# Designing an antibody against a Cro/Cl family regulator

The target is a Cro/Cl family transcriptional regulator from Enterobacterales.

Target sequence: METLKRYMASLSPKQKRAFAESCGTTINYLRKVMSTGSVIGPEICVQIEIQSGGAVSRQSLNPENWQRIWPELKGTESTTENNEV

Starting antibody Fv, numbered sequentially along each chain: VH: EVQLQESGPSLVKPSQTLSLTCSVTGDIDKVLHYSWIRKFPGNKLEYMGYINVIGRTKYHPSLKSRISITRDTSKNQYYLQLNSVTTEDTATYYCASLNIDVWGAGTTVTVSS VL: DIVLTQSPATLSVTPGDSVSLSCRASQSIDKALHWYQQKSHESPRLLIKYADQRESGIPSRFSGSGSGTDFTLSINSVETEDFGMYFCQQAFNGHLTFGGGTKLEIK

Predicted complex (target, then binder):
């Protein structure tokens, strides 16, 4: 959840709303789950990973269950992270 | 309100590096990432990769050894570099911000001796 | 890689006909599938996101359905402006693969 909070903090208010919409959810839902630590649904976790450019991985959003939900990711080569040059 | 425009050479020789620029104008308040996509002769689309607003990149695995996407935020420009091109890289190249469904008009690049 | 297979490759119709375009994924992608239209000499345009959510400004004659591996784009009463290429795109992983496309053309 901390990775999501850090990514969201890097966005402007309009970008936060656009991010939530692009993930198929609302900014209010994302604020709620970040505040409560509630589990985010699998489909939204996938979109958070894609829309954040991998800054927030689906595994980090569901560390207890990701292997059960996405068994195809076991042994998948991790992508190289790249900071802005 | 956001406009994207591709620019660069229309002809590149095999084994050279293809370099394209995406120039961005307008209100980028909702933009989360910029993507490069190409359309081959025969109307096949290939997603090449993207760079997000914090500078992280992700590339299609088939291109990972040859592709680089970079940016200059002071100019609102995004760059594609594709090394070691062959005639199979002949395509129309688009830059796009898919999260707001905005595409450039595309630029056709021919790779030929 | 996730492979998207679109069928038919070409669909010839008369304006007013209703049609369905198919996209099949090589593995389950839940509802992470988008549909794009590309008319001649234009850039692609998003029609449907997440299998069945019509994008703002897209006419109601366009609809999407499906989940898992089988997806359909339906066009109810095709209009002359609808002719062109249709692509599906998966958004289940960061590769964002496109299907091979379906050409919708006038009979």
């Amino acid at each position: 959840m901390e990775t999501l909070k850090r990514y969201m903090a890097s966005l402007s208010p309009k970008q936060k709303r656009a991010f939530a919409e692009s993930c198929g959810t609302t900014i209010n839902y994302l604020r709620k789950v970040m505040s409560t630590g509630s589990v985010i649904g699998p489909e939204i976790c996938v979109q958070i990973e894609i829309q954040s450019g991998g800054a927030v991985s689906r595994q980090s959003l569901n560390p207890e269950n990701w292997q059960r939900i996405w068994p195809e990711l076991k042994g998948t080569e991790s992508t190289t992270e790249n900071n802005e040059v | 309100e956001v406009q994207l425009q591709e620019s660069g050479p229309s002809l590149v020789k095999p084994s050279q590096t293809l370099s394209l620029t995406c120039s961005v104008t307008g209100d980028i308040d909702k933009v989360l990432h910029y993507s490069w996509i190409r359309k081959f002769p025969g109307n096949k689309l290939e997603y090449m990769g993207y760079i997000n607003v914090i500078g992280r990149t992700k590339y299609h695995p088939s291109l990972k050894s040859r592709i680089s996407i970079t940016r200059d935020t002071s100019k609102n420009q995004y760059y594609l570099q594709l090394n070691s091109v062959t005639t199979e890289d002949t395509a129309t190249y688009y830059c796009a911000s898919l999260n707001i469904d905005v595409w450039g008009a595309g630029t056709t690049v021919t790779v030929s001796s | 890689d996730i492979v998207l297979t679109q069928s038919p490759a070409t669909l010839s119709v008369t304006p007013g006909d209703s049609v369905s375009l198919s996209c099949r994924a090589s593995q389950s992608i839940d509802k992470a599938l988008h549909w794009y239209q590309q008319k001649s000499h234009e850039s692609p345009r998003l029609l449907i996101k997440y299998a069945d959510q019509r994008e703002s400004g897209i006419p109601s004659r366009f609809s999407g359905s499906g989940s898992g591996t089988d997806f359909t784009l339906s066009i109810n009463s095709v209009e002359t402006e609808d002719f062109g290429m249709y692509f599906c795109q998966q958004a289940f992983n960061g590769h964002l693969t496109f299907g091979g496309g379906t050409k919708l053309e006038i009979k």

All structures and binding effects described here were predicted by computer, not measured in a laboratory.

## CDR-L1 and CDR-H2

The first mutant, light-chain K31->R, had stronger predicted binding than the starting design and became the current lead. The lysine had made no consistent contact, whereas the arginine grazed target E43, and neighbouring light-chain D30 began to pack against that glutamate too. Arginine's long, positively charged side chain plausibly suited this acidic spot, although the contact was light.

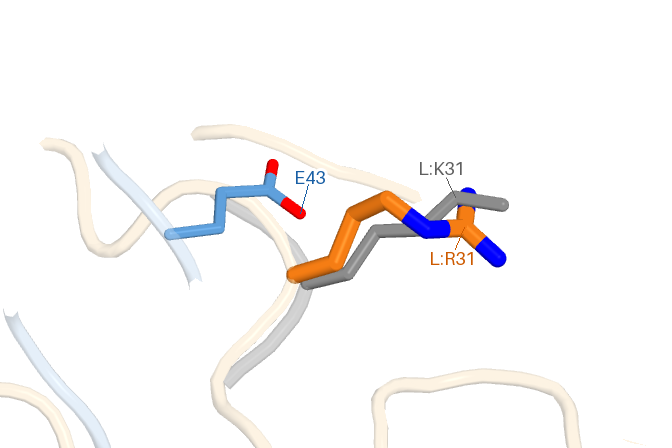
Light-chain K31->R beside target E43, with the old side chain in gray, the new one in orange and target residues in blue. Dashes in these pictures mark polar contacts in a single prediction; some don't hold up in repeat predictions, and the text doesn't count them.

Heavy-chain R56->Q was predicted to be neutral, so the current lead stood. Arginine had hydrogen-bonded to the backbone of target G53 and G54 and rested against A55 and T80. Glutamine kept only the A55 contact, while heavy-chain H33 gained packing on target Q51. The arginine's hydrogen bonds therefore seemed dispensable.

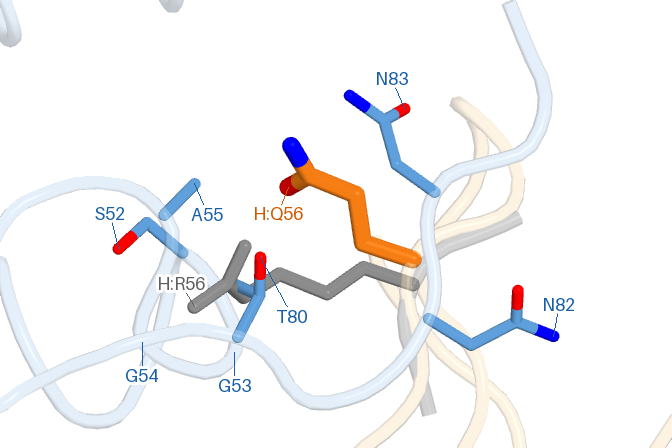
Heavy-chain R56->Q near target G53, G54, A55 and T80.

With heavy-chain K58->V, the modelled interaction got stronger, and the substitution was carried forward. Lysine had leaned on E81 in the target's C-terminal tail; valine lay against target G53 instead. Glycine leaves its backbone exposed, which may have suited a compact nonpolar neighbour. Elsewhere, light-chain F92 picked up contact with target W70.

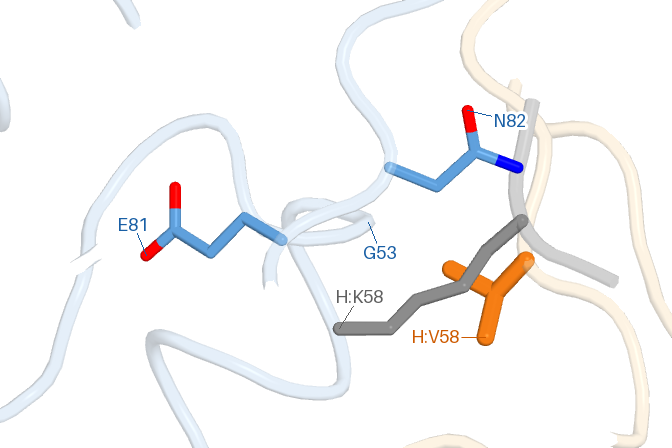
Heavy-chain K58->V with target G53, E81 and N82.

## CDR-L3, CDR-H1 and neighbouring loops

Light-chain A91->V/F92->Y ranked better and became the current lead. Both positions kept their backbone hydrogen bonds, 91 to target Q47 and 92 to target R58. Tyrosine stayed against target V46 and gave up the packing on W70, but added a hydrogen bond to E72, which phenylalanine's side chain could not make. Heavy-chain Y50 and R56 lost hydrogen bonds to the backbone of target G53 and G54, respectively. The tyrosine hydroxyl was a plausible source of the gain, but neither substitution was tested alone.

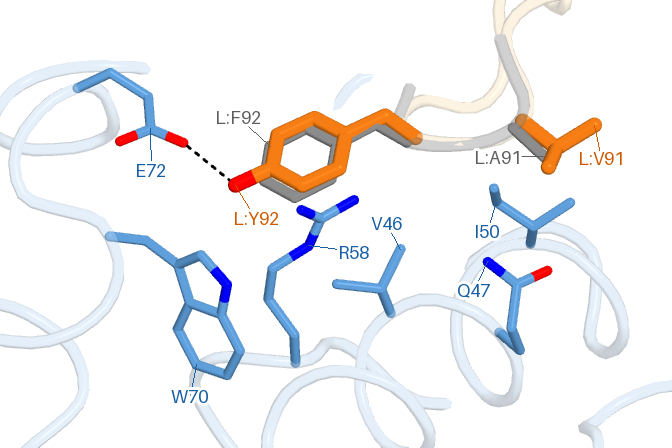
Light-chain A91->V/F92->Y among target V46, Q47, R58, W70 and E72.

Heavy-chain H33->P/V58->L with light-chain D30->S ranked far worse and was discarded. In the current lead, H33 hydrogen-bonded to target Q51, V58 covered target G53, and D30 sat close to the like-charged target E43. The mutant could not be placed reliably on the target, so its contacts were unknown. Proline may have distorted its loop, or leucine may have crowded G53, but the blame could not be assigned.

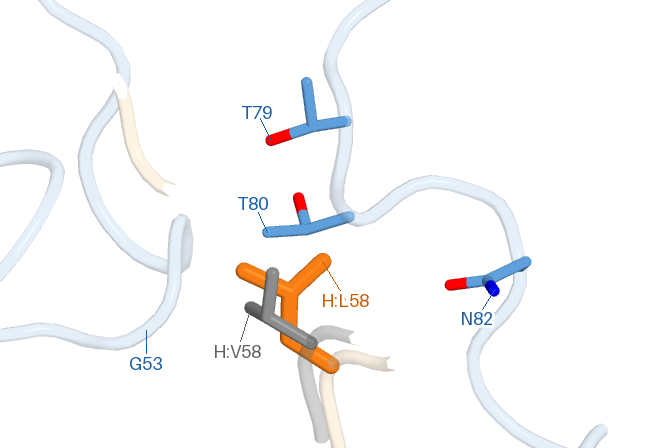
Heavy-chain V58->L, laid onto the earlier design's pose, near target G53, T79, T80 and N82.

Heavy-chain I28->S left predicted binding essentially unchanged and was not kept. Neither side chain made lasting contact with the target, which probably explained the indifference.

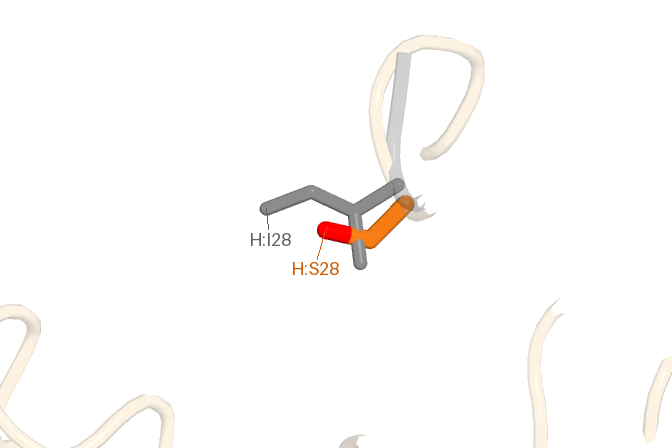
Heavy-chain I28->S, with no target residue close enough to be drawn.

For light-chain Y92->L, predicted binding was much weaker, and tyrosine was retained. Leucine preserved the packing on target V46 and the backbone hydrogen bond to R58, but lost the hydrogen bond to E72. Since phenylalanine had also lacked that bond in earlier leads, the size of the drop suggested that the flat aromatic ring mattered along with the hydroxyl.

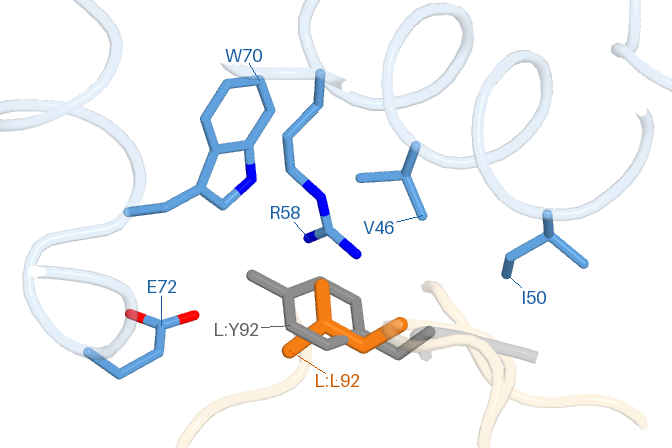
Light-chain Y92->L with target V46, R58, W70 and E72.

Light-chain N93->T/H95->N ranked about level with the current lead and was set aside. Threonine, like asparagine, only brushed target I50 and R58, and position 95 made no consistent contact with either side chain. Heavy-chain Y50 regained its hydrogen bond to the target G53 backbone, without evident benefit.

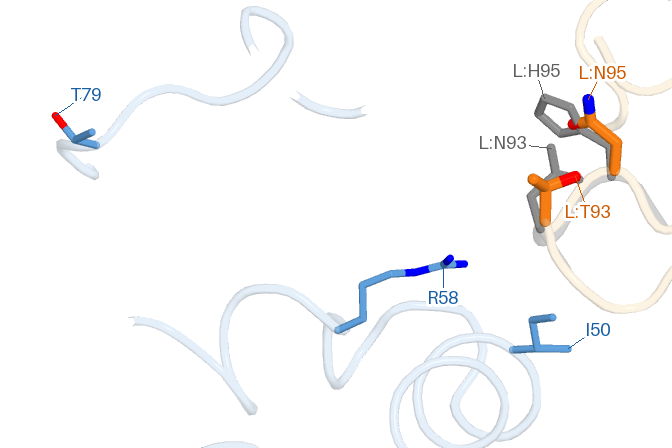
Light-chain N93->T/H95->N near target I50, R58 and T79.

## CDR-H3, CDR-H2 and the light-chain loops

The predicted effect of heavy-chain D27->S/N99->D was neutral, and the current lead was unchanged. Position 27 lost a faint contact with target K14. At 99, asparagine had skimmed target S22 and Q51, whereas aspartate hydrogen-bonded to Q51. Heavy-chain Y50, N52 and R56 gained contacts with target I50, Y7 and G53, respectively, while heavy-chain K30 left target A18. The added contacts brought no net advantage.

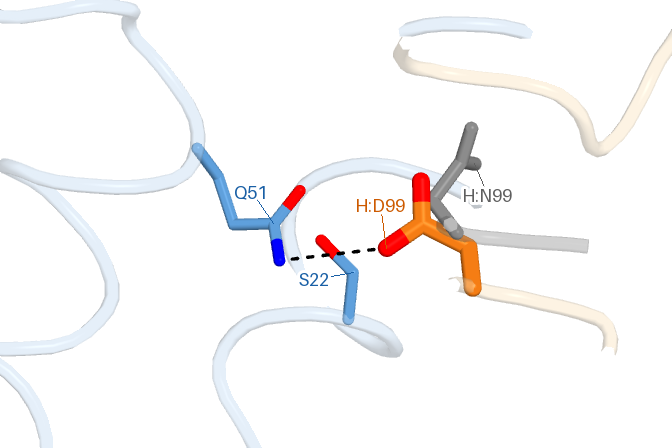
Heavy-chain N99->D with target S22 and Q51.

Heavy-chain I54->V with light-chain D30->S/A32->L was predicted to be beneficial and became the current lead. Valine kept isoleucine's packing on target Y7. Serine replaced a negative charge near target E43 with a hydrogen bond to it. Where alanine had only grazed target Q47, leucine lay against E43 and V46.

Heavy-chain N52 and N99 also gained hydrogen bonds to target Y7 and S22, and heavy-chain R56 settled on target G53. Light-chain Y50 lost its hydrogen bond to target Q47, and light-chain Y92 its packing on target V46. Relieved repulsion and fuller coverage of the target helix were reasonable explanations, though no substitution was isolated. The result also suggested that D30->S had not by itself undone the earlier triple mutant.

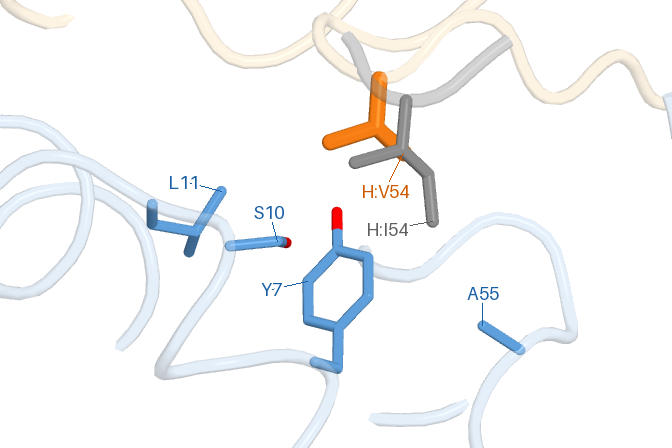
Heavy-chain I54->V beside target Y7, S10, L11 and A55.

The modelled interaction got weaker with light-chain S30->N/Y92->E, so both were dropped. Asparagine merely brushed target E43, losing serine's hydrogen bond. Glutamate kept the backbone hydrogen bond to target R58 and added a salt bridge to it, but surrendered tyrosine's packing on W70 and E72 and its hydrogen bond to E72. It also put a negative charge next to E72. These costs apparently outweighed the salt bridge and new packing of heavy-chain L32 on target Q15, though either substitution could have been responsible.

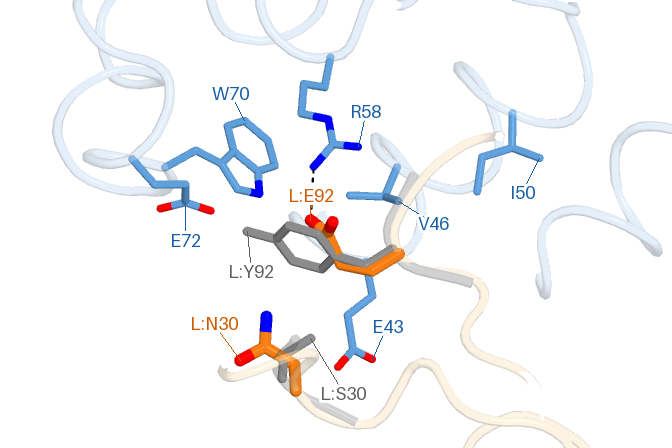
Light-chain S30->N/Y92->E with target E43, R58, W70 and E72.

## CDR-L3 and the heavy-chain loops around I50 and G53

Light-chain N93->F made no real difference to predicted binding and was not adopted. Asparagine had only skimmed target I50 and R58, while phenylalanine rested against R58 and L73. The extra contact did not pay, perhaps because this position lay at the edge of the interface.

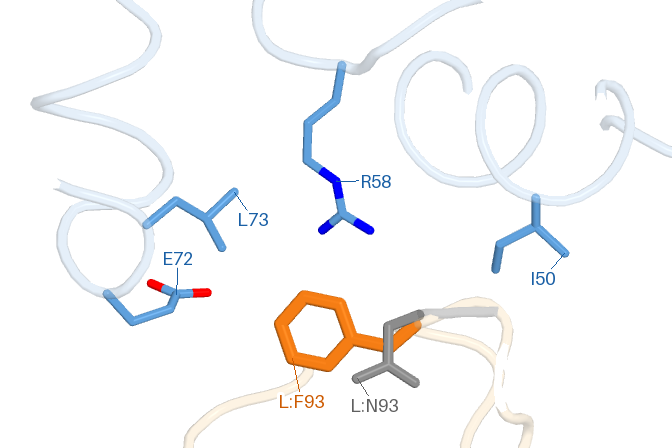
Light-chain N93->F near target I50, R58 and L73.

Heavy-chain G55->Y/T57->A with light-chain V91->S had a strongly negative predicted effect, leaving the current lead in place. Position 55 made no lasting target contact before or after, and 57 lost a faint one with target N83. Serine kept the backbone hydrogen bond to target Q47 and added one through its side chain. Some packing appeared on target Q15, Q47 and Q51, but heavy-chain D29 lost its salt bridge to target K14, and heavy-chain N52 its hydrogen bond to target Y7. The contacts did not fully explain so large a drop. Replacing glycine may have strained CDR-H2, or serine may have filled valine's space poorly.

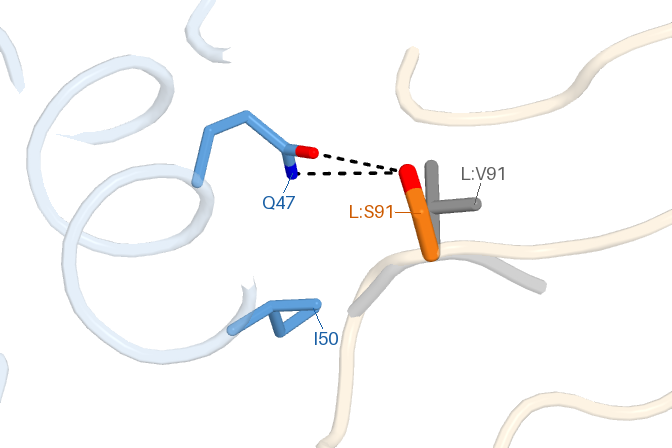
Light-chain V91->S with target Q47 and I50.

Heavy-chain R56->I ranked about the same as the current lead and was not kept. Isoleucine maintained contact with target G53 but not A55, and heavy-chain N52 lost its hydrogen bond to target Y7. As with glutamine, the result implied that position 56 needed no positive charge.

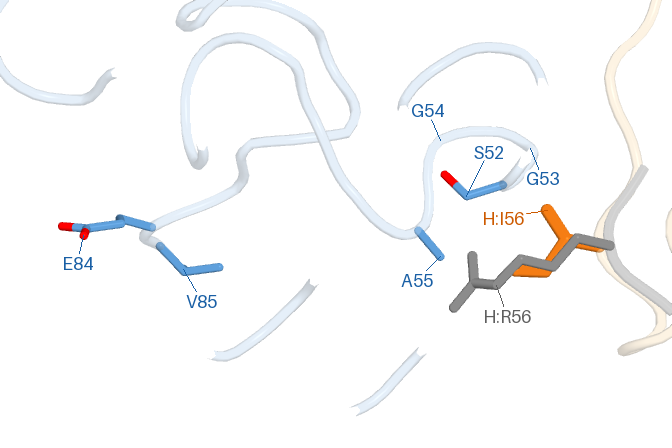
Heavy-chain R56->I near target S52, G53, G54 and A55.

Heavy-chain H33->G/I100->M with light-chain G94->R was predicted to be neutral, so the current lead remained. Glycine at 33 lost the hydrogen bond to target Q51, and position 100 stayed out of contact. Where G94 had just touched target I50, arginine lay along E49, I50 and G54 and formed a salt bridge with E49. Heavy-chain L32, Y50 and N52 gained contacts, while heavy-chain R56 left target G53 and light-chain L96 left target I50. Gains and losses may have cancelled, but H33 was evidently not essential in this combination.

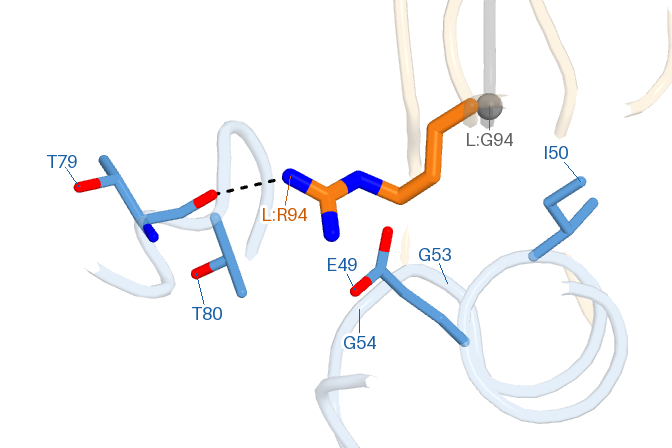
Light-chain G94->R with target E49, I50, G53 and G54.

## What this target wants from a binder

The best design carried heavy-chain I54->V/K58->V and light-chain D30->S/K31->R/A32->L/A91->V/F92->Y. It ranked far better than the start, and its interface was predicted with confidence.

Final design: VH: EVQLQESGPSLVKPSQTLSLTCSVTGDIDKVLHYSWIRKFPGNKLEYMGYINVVGRTVYHPSLKSRISITRDTSKNQYYLQLNSVTTEDTATYYCASLNIDVWGAGTTVTVSS VL: DIVLTQSPATLSVTPGDSVSLSCRASQSISRLLHWYQQKSHESPRLLIKYADQRESGIPSRFSGSGSGTDFTLSINSVETEDFGMYFCQQVYNGHLTFGGGTKLEIK

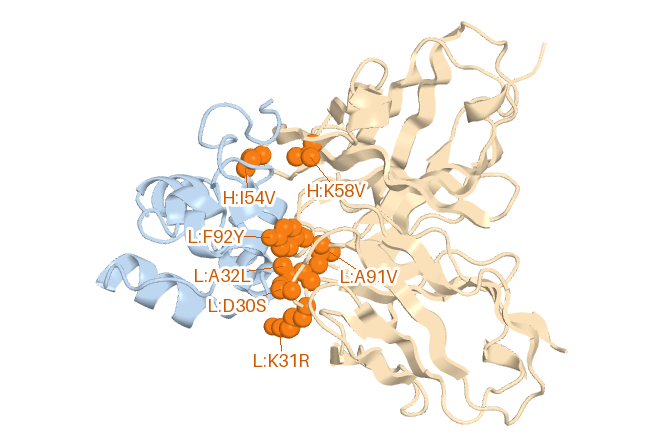
The final complex, with the target in pale blue, the binder in pale orange and side chains that differ from the start as orange spheres.

The predictions favored a light chain fitted to the target helix bearing E43, V46, Q47 and I50. That meant a small hydrogen-bond donor at 30 and arginine at 31, which formed a salt bridge with E43 in the final model, plus nonpolar side chains at 32 and 91. Light-chain Y50 and L96, never varied, covered target Q47 and I50. The clearest preference was for tyrosine at light-chain 92, lying against target W70 and hydrogen-bonding to E72.

On the heavy chain, the models favored valine at 58 against target G53 and accepted valine at 54 against target Y7. The unvaried D29, L32, Y50 and N52 supplied a salt bridge to target K14, packing on A18 and F19, and hydrogen bonds to Y7 and the backbone of I50 and S52. Heavy-chain 28 and 56 and light-chain 93 tolerated the changes tried.

The predictions argued against losing the aromatic ring at light-chain 92 and, less directly, against acidic side chains beside target E43 or E72. Proline at heavy-chain 33, leucine at heavy-chain 58, tyrosine at heavy-chain 55 and serine at light-chain 91 deserved caution, though each appeared only in a combination. An added hydrogen bond or salt bridge did not guarantee stronger predicted binding.